# Reading a nanobody interface on an arginine-rich helical surface

The target is a transglycosylase SLT domain-containing protein from the Patescibacteria group; domains of this family typically cleave the glycan strands of peptidoglycan. The site considered here poses a mixed chemical problem. Helices supply arginines, one acid, two tyrosines and small patches of leucine and alanine, and a short loop adds exposed backbone. A binder has to answer positive charge, satisfy polar groups and still bury some greasy surface. The binder is a nanobody, and both chains are numbered sequentially from their first residue.

Everything below, structures and outcomes alike, is computed; no binding has been measured in the laboratory.

Target sequence: MVARTAPQLTPPAELSVSPEEVPQPVPARQRTPVDTEAIVRAYFADIPVMIDIAYCESRFTHYLPSGSALRGHIVPTDIGVMQINEYYHGDAARRLGLDLHTLEDNLAYARYLYTRQGTQPWYPSEHCWRRTLAAGS

Starting nanobody: QVQLVQSGGGLVQAGGSLRLSCAASVRLIGKFVTGWYRQAPGKQRELVADILPDGSTYYADSGKGRFTISRDNAKNTVYLQMNRLKPEDTAVYYCHAYSLRDPELSAWGQGTQVTVSS

In silico complex, binder last:
């Protein structure tokens, strides 16, 4: 066997400590936490106002504990960290090969919108993020 | 790294045509949104047209019906054919290519002046 161990000459390096704790999966229904803020900051390093928009729209939240994407409280078709409305944008997202319900594609679609329209799609939250825009540009 | 080299442009009389070219150092099909922007003096840069990775196109109202964007995938080149040019089309034109999934893969072309005399 397995060896256990073996009394035989277990190599010294393998006997130096008690058995290492193998990292265990967290309990069922949990996944390795996604660091949404870090991902947003890395993805939008070139467009800092979009980082502020992500904070203002979702507080850097994309996935709920269930694993589903965040939906807007008032407008439930607003999806994920950038609160992109899937009713109005679902077809365009599909043409781009993007799934608004995944974090990476939500950010990618937001970049697409920003490139075309600037910050206009997020105007309703302008009072939250506009100060950064005024200071940076 | 993405590099874009523009060609075309220049001076043309109203009603004339120009074709702008933008050659990329990387393969554009399937990955990049590529488009043309313009900036007139005192104005913000604005989108003119773009072409999506799947080949579908969008045109801003200012050039719709007069401008055509196209992509030659074998040459990694995007074109803007501009017909029936007006003095209002006078601007510096820039091509832009960007990857939505790998945002560090993006670039602007160097810009080319288009001047339409009345």

On the target, the helices contribute Tyr43, Arg95, Leu96, Asp105, Ala108, Arg111, Tyr112, Thr115 and Arg116, and the loop contributes Gly97 and Leu98. In the starting nanobody, CDR2 places Asp50 in a salt bridge with target Arg116, while Leu52 covers Leu96 and Tyr112. CDR3 supplies Tyr98, Leu100, Arg101 and Pro103. Each mutant below is built on the incumbent, the best design so far, and compared with it.

## Arg101Thr

The replacement is in CDR3. Arg101Thr probably impairs binding, and by a wide margin. In the incumbent, binder Arg101 forms a salt bridge with target Asp105, and its side chain hydrogen-bonds to the backbone of Gly97. With threonine, the model finds no reliable placement for the binder. The likely reason is charge: threonine is short and neutral, so it cannot pair with the aspartate. The incumbent keeps Arg101.

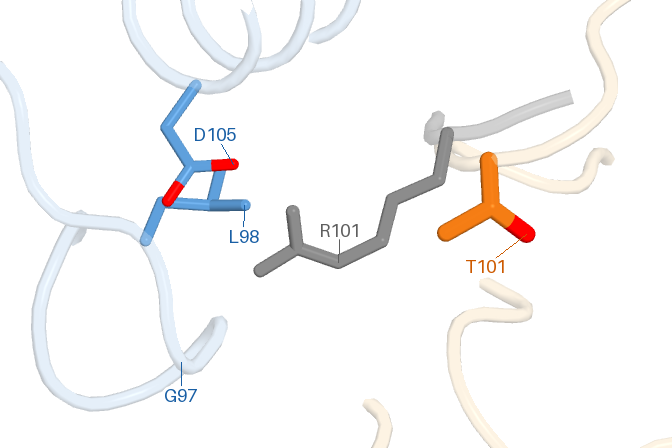
Binder Arg101Thr in close-up, with the old side chain in grey, the new one in orange and target residues Gly97, Leu98 and Asp105 in blue. The close-ups each come from a single predicted structure, whose polar contacts are dashed; a bond that most other predictions lack is treated as absent in the text.

## Ser106Asp

This replacement sits late in CDR3. The Ser106Asp form of the binder is predicted to grip the target more tightly, and it becomes the incumbent. Neither the serine nor the aspartate makes a lasting contact with the target. The one recorded change is elsewhere: binder Tyr98 no longer rests on Arg111, though it stays against Thr115. Contacts therefore don't explain the gain. An added negative charge may suit a surface this rich in arginine, but that is only an inference.

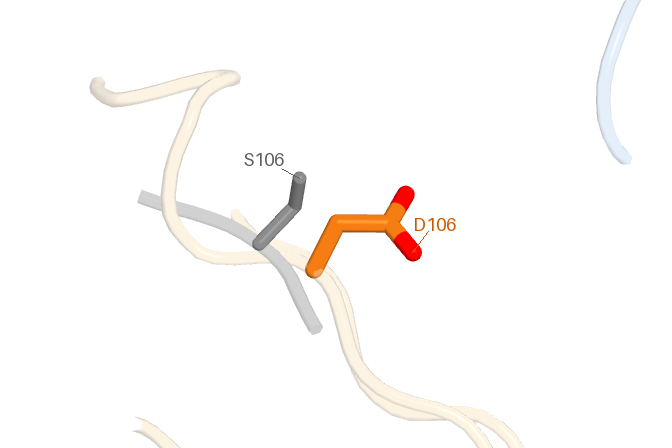
Binder Ser106Asp in close-up, with no target residue near enough to be drawn.

## Tyr98Val

Position 98 is in CDR3. Under the Tyr98Val variant, interaction with the target is predicted to be essentially unaffected, so the incumbent stays as it is. Tyr98 lies against target Thr115; valine makes only marginal contact with Arg111. Meanwhile the binder's framework residue Tyr37 comes to rest on Thr115. That substitution of one tyrosine for another may offset the loss of the larger side chain.

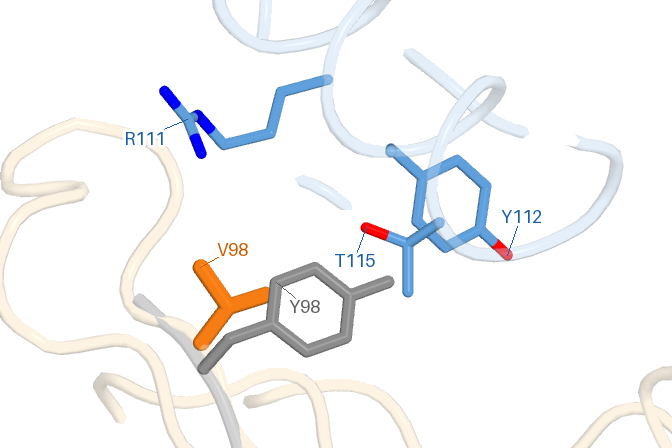
Binder Tyr98Val in close-up, with target residues Arg111, Tyr112 and Thr115.

## Tyr98Leu with Pro103Met

Both replacements are in CDR3. Given Tyr98Leu and Pro103Met together, the variant is expected to fall short of the incumbent, which is retained. Leu98 moves from Thr115 to Arg111 and Tyr112, whereas Met103 loses the contact that Pro103 had with Tyr43 and Arg111. Binder Tyr37 and His96 now meet Thr115, and Leu100 reaches Leu98 of the target. Against that, Leu100 gives up its backbone hydrogen bond to Tyr43 and its packing on Arg111, and Leu52 leaves Tyr112. The losses probably outweigh the gains, but this mutant cannot say which replacement is responsible.

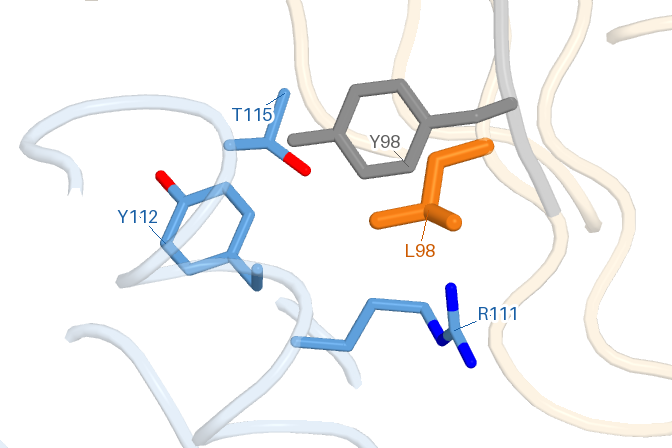
Binder Tyr98Leu in close-up, with target residues Arg111, Tyr112 and Thr115.

## Leu100Phe

Leu100 is in CDR3. When Leu100Phe is introduced into the incumbent, predicted binding declines sharply, and the leucine stays. Leu100 touches Leu96, Ala108, Arg111 and Tyr112 of the target, and its backbone hydrogen-bonds to Tyr43. With phenylalanine the model no longer yields a trustworthy bound arrangement. Size is the plausible cause: an aromatic ring may be too bulky for a space that leucine fills.

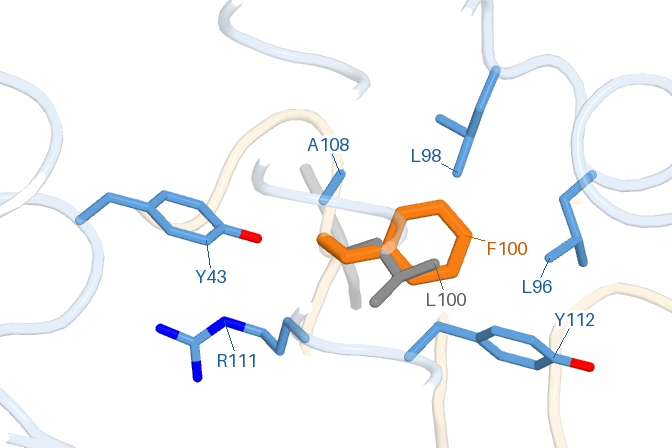
Binder Leu100Phe in close-up, with target residues Tyr43, Leu96, Leu98, Ala108, Arg111 and Tyr112.

## Asp50Ser

This replacement is in CDR2. Binding-wise, the Asp50Ser variant is predicted to be impaired, and it is not carried forward. Asp50 pairs with target Arg116 through a salt bridge; Ser50 still reaches the same arginine, but with a hydrogen bond alone. The difference is most simply read as charge: serine keeps a polar contact but offers nothing negative to the arginine.

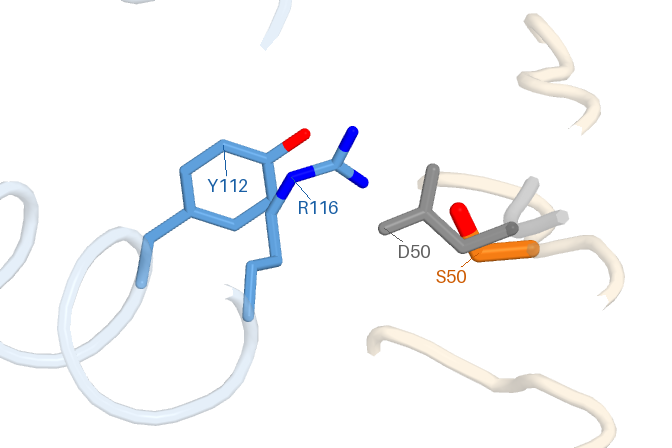
Binder Asp50Ser in close-up, with target residues Tyr112 and Arg116.

## Tyr58Asn with Pro103Leu

One replacement is in CDR2, the other in CDR3. Together, Tyr58Asn and Pro103Leu probably improve binding, and both enter the incumbent. Tyr58 has only a marginal contact with target Arg116; Asn58 has equally light contacts with Tyr112 and Arg116. Leu103 covers Tyr43 and Arg111, just as Pro103 did. So little changes at the interface that the contacts don't account for the gain, and the pair leaves open which replacement matters.

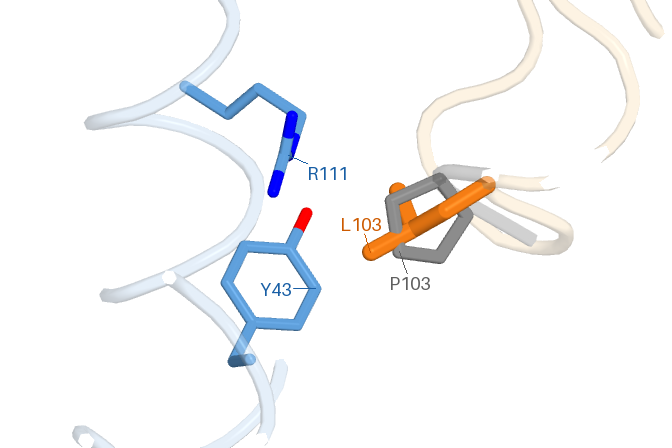
Binder Pro103Leu in close-up, with target residues Tyr43 and Arg111.

## Tyr98His

This mutant returns to position 98 in CDR3. The Tyr98His form of the binder is predicted to grip the target much less tightly, so the tyrosine remains. Tyr98 sits on target Thr115, while His98 shifts to Arg111. Around it, Tyr37 loses its side-chain hydrogen bond to the backbone of Thr115, and Leu100 comes away from Ala108 and Arg111. New contacts from Leu100 to Leu98 and from binder Trp108 to Thr115 don't seem to compensate. The damage appears to lie largely in this disturbed neighbourhood.

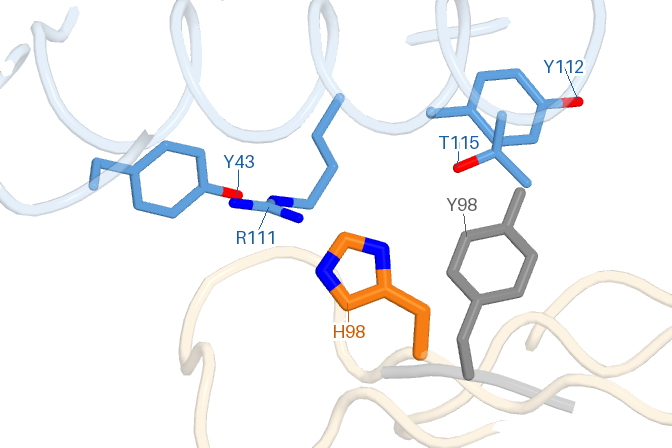
Binder Tyr98His in close-up, with target residues Tyr43, Arg111, Tyr112 and Thr115.

## Asp54Asn

Position 54 is in CDR2. Under the Asp54Asn variant, interaction with the target is predicted to be favoured, and the replacement joins the incumbent. Asp54 only grazes target Arg95, whereas the side chain of Asn54 hydrogen-bonds to that residue's backbone. Binder Arg101 loses its hydrogen bond to the backbone of Gly97 in the same model. The new polar contact probably outweighs that loss, and a negative charge seems unnecessary here.

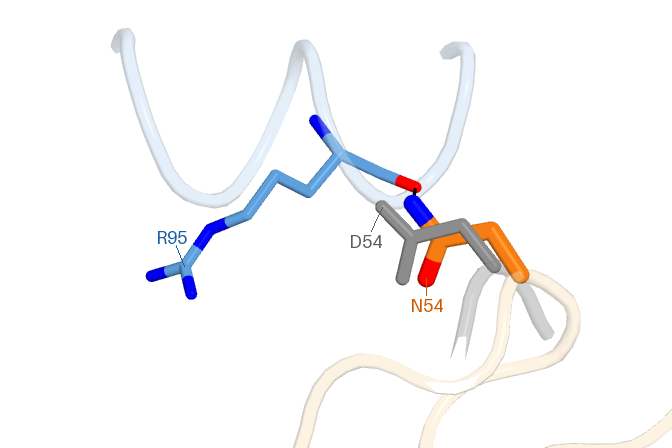
Binder Asp54Asn in close-up, with target residue Arg95.

## Val33Trp with Asn58Trp

Val33 is in CDR1 and Asn58 in CDR2. Given Val33Trp and Asn58Trp, the variant is expected to fall far short of the incumbent, which is unchanged. Val33 lies against target Tyr112, and Asn58 now hydrogen-bonds to the same tyrosine. With both tryptophans in place, the binder has no dependable modelled position. Two large side chains near one tyrosine may simply be too much bulk, though the blame cannot be divided between them.

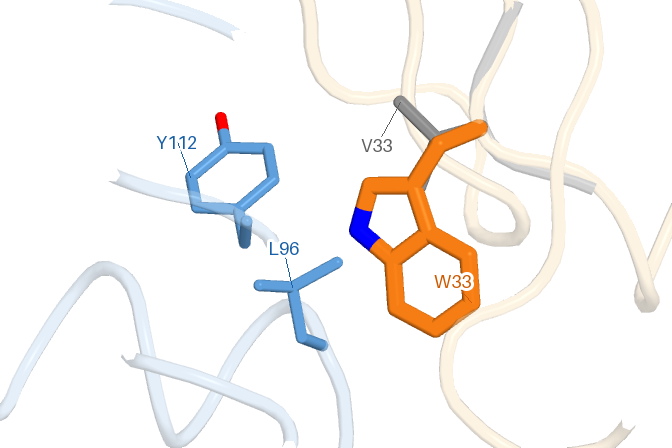
Binder Val33Trp in close-up, with the variant laid onto the earlier design's pose and target residues Leu96 and Tyr112 shown.

## Lys31Arg

Lys31 is in CDR1. When Lys31Arg is introduced into the incumbent, predicted binding declines, and the lysine is kept. Neither side chain has a lasting contact with the target, and no other contact is recorded as changing. Both residues are positively charged, so net charge offers no ready explanation either. The cause remains open.

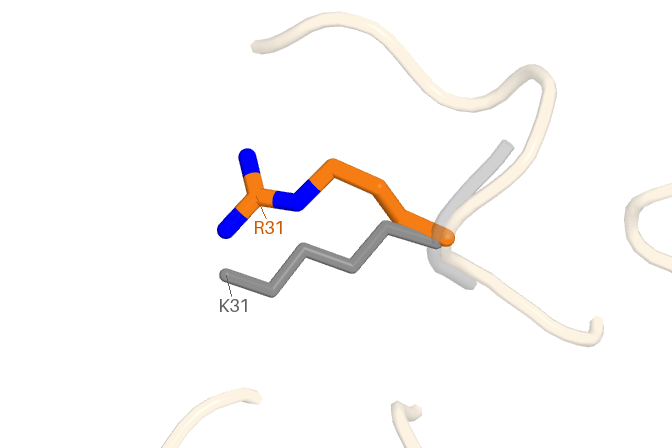
Binder Lys31Arg in close-up, with no target residue near enough to be drawn.

## Leu103Thr

This replacement falls in CDR3, at the position previously changed from proline. Binding-wise, the Leu103Thr variant is predicted to be improved, and threonine passes into the incumbent. Both side chains rest against target Tyr43 and Arg111. The only recorded loss is a hydrogen bond from binder Asp50 to Tyr112, which would not suggest a gain. Threonine's smaller, more polar side chain may suit a tyrosine and an arginine better, but the contacts do not prove it.

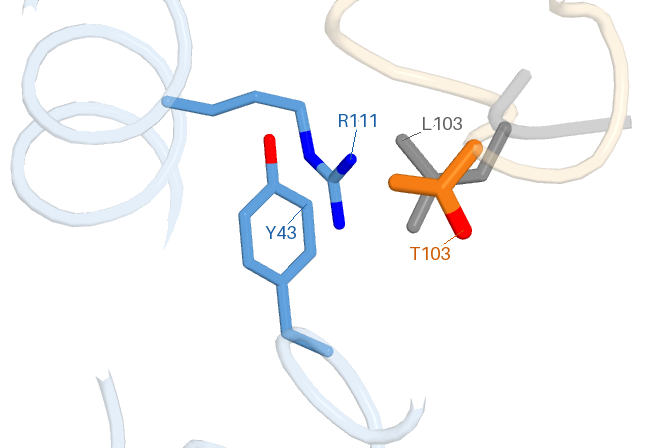
Binder Leu103Thr in close-up, with target residues Tyr43 and Arg111.

## Val33Arg with Asp50Ile

The replacements are in CDR1 and CDR2. Val33Arg and Asp50Ile together probably impair binding severely, and neither is carried forward. Val33 sits on target Tyr112, and Asp50 holds Arg116 in a salt bridge. In the mutant, the modelled binder has no credible docking position. The pair removes a negative charge and adds a positive one near a target arginine, a likely source of trouble, although the separate effects remain unknown.

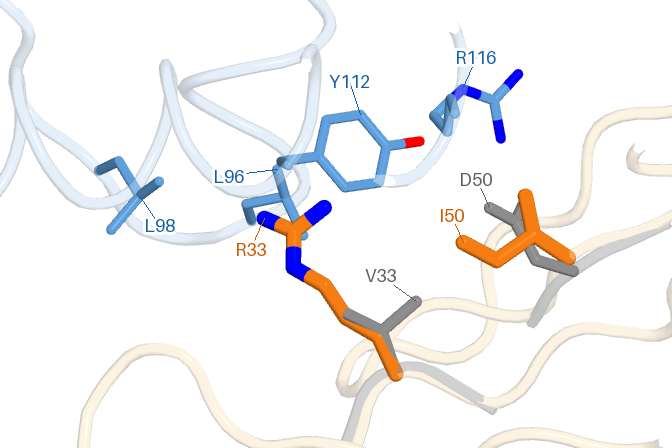
Binder Val33Arg and Asp50Ile in close-up, with the variant laid onto the earlier design's pose and target residues Leu96, Leu98, Tyr112 and Arg116 shown.

## Arg101His with Thr103Gln

Both replacements are in CDR3. The form of the binder carrying Arg101His and Thr103Gln is predicted to grip the target far less tightly, and the incumbent stands. Arg101 forms a salt bridge with target Asp105; His101 has only slight contacts with Leu98, Asp105 and Ala108. Gln103 keeps the packing of Thr103 on Tyr43 and Arg111, and its side chain adds a hydrogen bond to the backbone of Tyr43. The lost salt bridge is the likelier culprit, but the two changes are not separated.

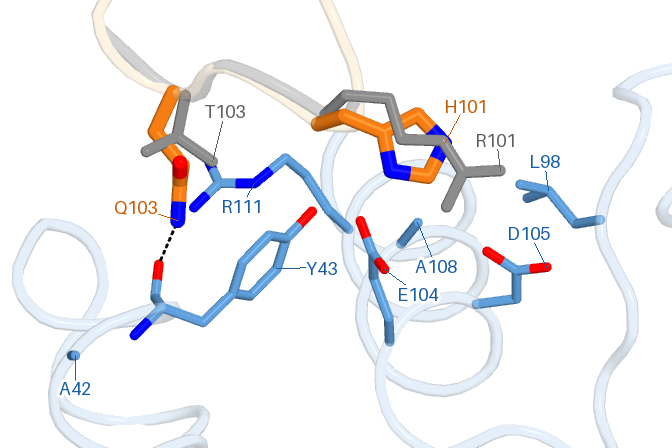
Binder Arg101His and Thr103Gln in close-up, with target residues including Tyr43, Leu98, Asp105, Ala108 and Arg111.

## Tyr98Leu

Here the CDR3 replacement Tyr98Leu stands alone, with Thr103 in place. Under this variant, interaction with the target is predicted to be strongly disfavoured, and Tyr98 stays. The side chain again trades Thr115 for Arg111 and Tyr112. Tyr37 and His96 of the binder move onto Thr115, and Leu100 meets target Leu98, but Leu100 leaves Arg111 and Asn58 loses its hydrogen bond to Tyr112. Leucine lacks tyrosine's aromatic ring and hydroxyl, and its added greasy contacts evidently don't make up for them in the model.

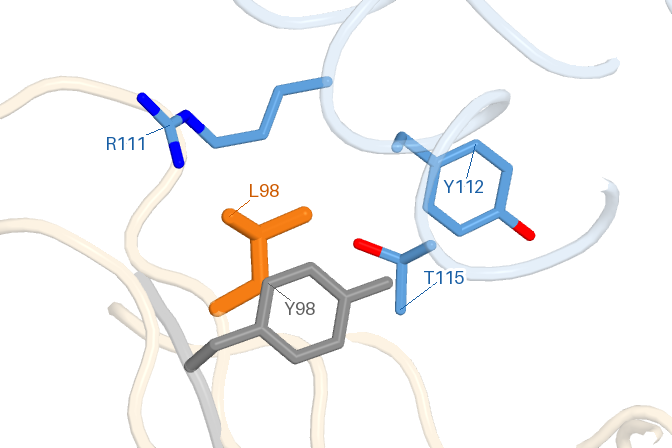
Binder Tyr98Leu in close-up, with target residues Arg111, Tyr112 and Thr115.

## Asp50Leu

This mutant changes the CDR2 aspartate. Given Asp50Leu, the variant is expected to fall far short of the incumbent, which keeps its acid. Asp50 forms the salt bridge with target Arg116; Leu50 instead lies on Ala38, because the whole binder is modelled in a different position. A greasy side chain cannot answer the arginine's charge, which may be why the original arrangement is not retained.

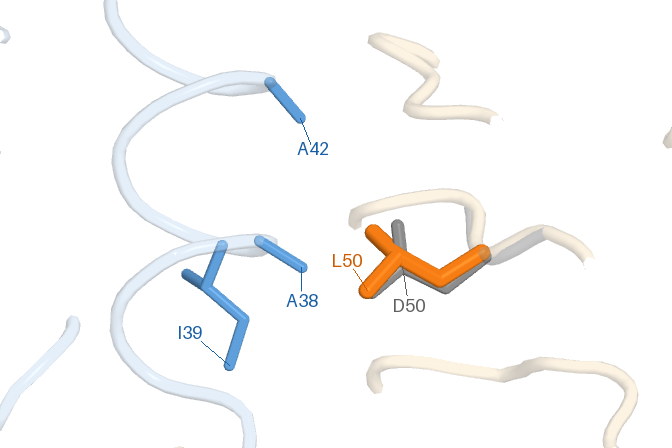
Binder Asp50Leu in close-up, with the old binder laid onto the new pose and target residues Ala38, Ile39 and Ala42 shown.

## Asn58Tyr with Tyr98Asn

The replacements are in CDR2 and CDR3. When Asn58Tyr and Tyr98Asn are introduced into the incumbent, predicted binding declines steeply, and both are dropped. Tyr58 exchanges the hydrogen bond of Asn58 to target Tyr112 for one to Arg95, while Asn98 only skims Arg111 and Thr115. Arg101 regains its hydrogen bond to the backbone of Gly97, and Tyr37 and His96 pack against Thr115. However, Asn54 loses its hydrogen bond to the backbone of Arg95, Tyr37 loses its own to that of Thr115, and Leu100 leaves Arg111. The lost contacts probably dominate, but the two replacements cannot be judged separately.

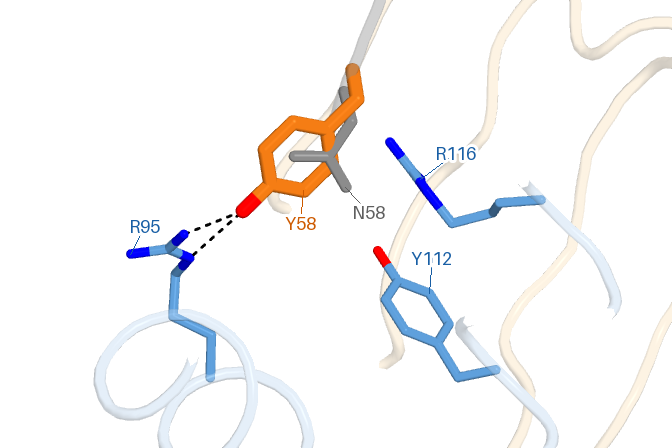
Binder Asn58Tyr in close-up, with target residues Arg95, Tyr112 and Arg116.

## The best design

The last incumbent is the best design overall, and it is predicted to bind far better than the starting nanobody. It carries Tyr58Asn, Asp54Asn, Pro103Thr and Ser106Asp.

Final nanobody: QVQLVQSGGGLVQAGGSLRLSCAASVRLIGKFVTGWYRQAPGKQRELVADILPNGSTNYADSGKGRFTISRDNAKNTVYLQMNRLKPEDTAVYYCHAYSLRDTELDAWGQGTQVTVSS

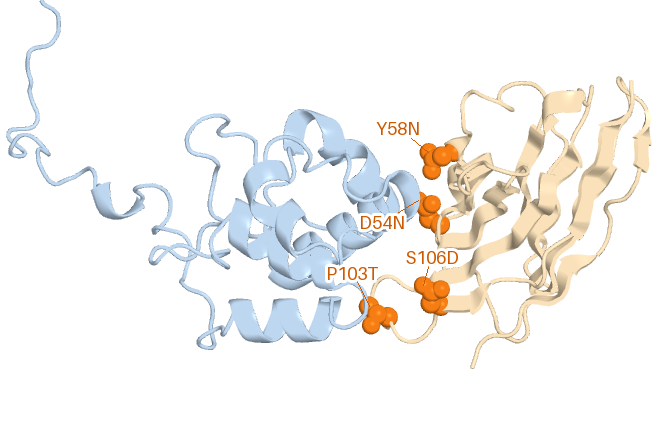
The whole final complex, with the target in pale blue, the binder in pale orange and the side chains that differ from the start as orange spheres.

## What this target wants from a binder

The predictions favour a binder that meets charge with charge at two points. Position 50 wants an acid facing target Arg116: serine is predicted to be worse, leucine far worse, and isoleucine fails in company with Val33Arg. Position 101 wants arginine facing Asp105: threonine alone is heavily penalised, and histidine fares no better alongside Thr103Gln.

Between these points, position 100 favours leucine, which fits among Leu96, Ala108, Arg111 and Tyr112; phenylalanine is best avoided. Position 98 favours tyrosine against Thr115. Histidine and leucine are each strongly disfavoured alone, and asparagine does badly in a pair. Valine is the exception, roughly neutral in an earlier incumbent, so the need for tyrosine may depend on the surrounding sequence.

At the edges, modest polar side chains do well. Asparagine at 54 is favoured over aspartate and reaches the backbone of Arg95. Threonine at 103 is favoured over leucine beside Tyr43 and Arg111. Asparagine at 58 looks suitable next to Tyr112, but it arrived with a second change, and the tyrosine and tryptophan alternatives were also tested only in pairs. Valine at 33 likewise seems worth keeping, without isolated proof.

Two preferences lie beyond direct contact: aspartate at 106 and lysine at 31. The predictions support keeping both, but the modelled contacts do not say why.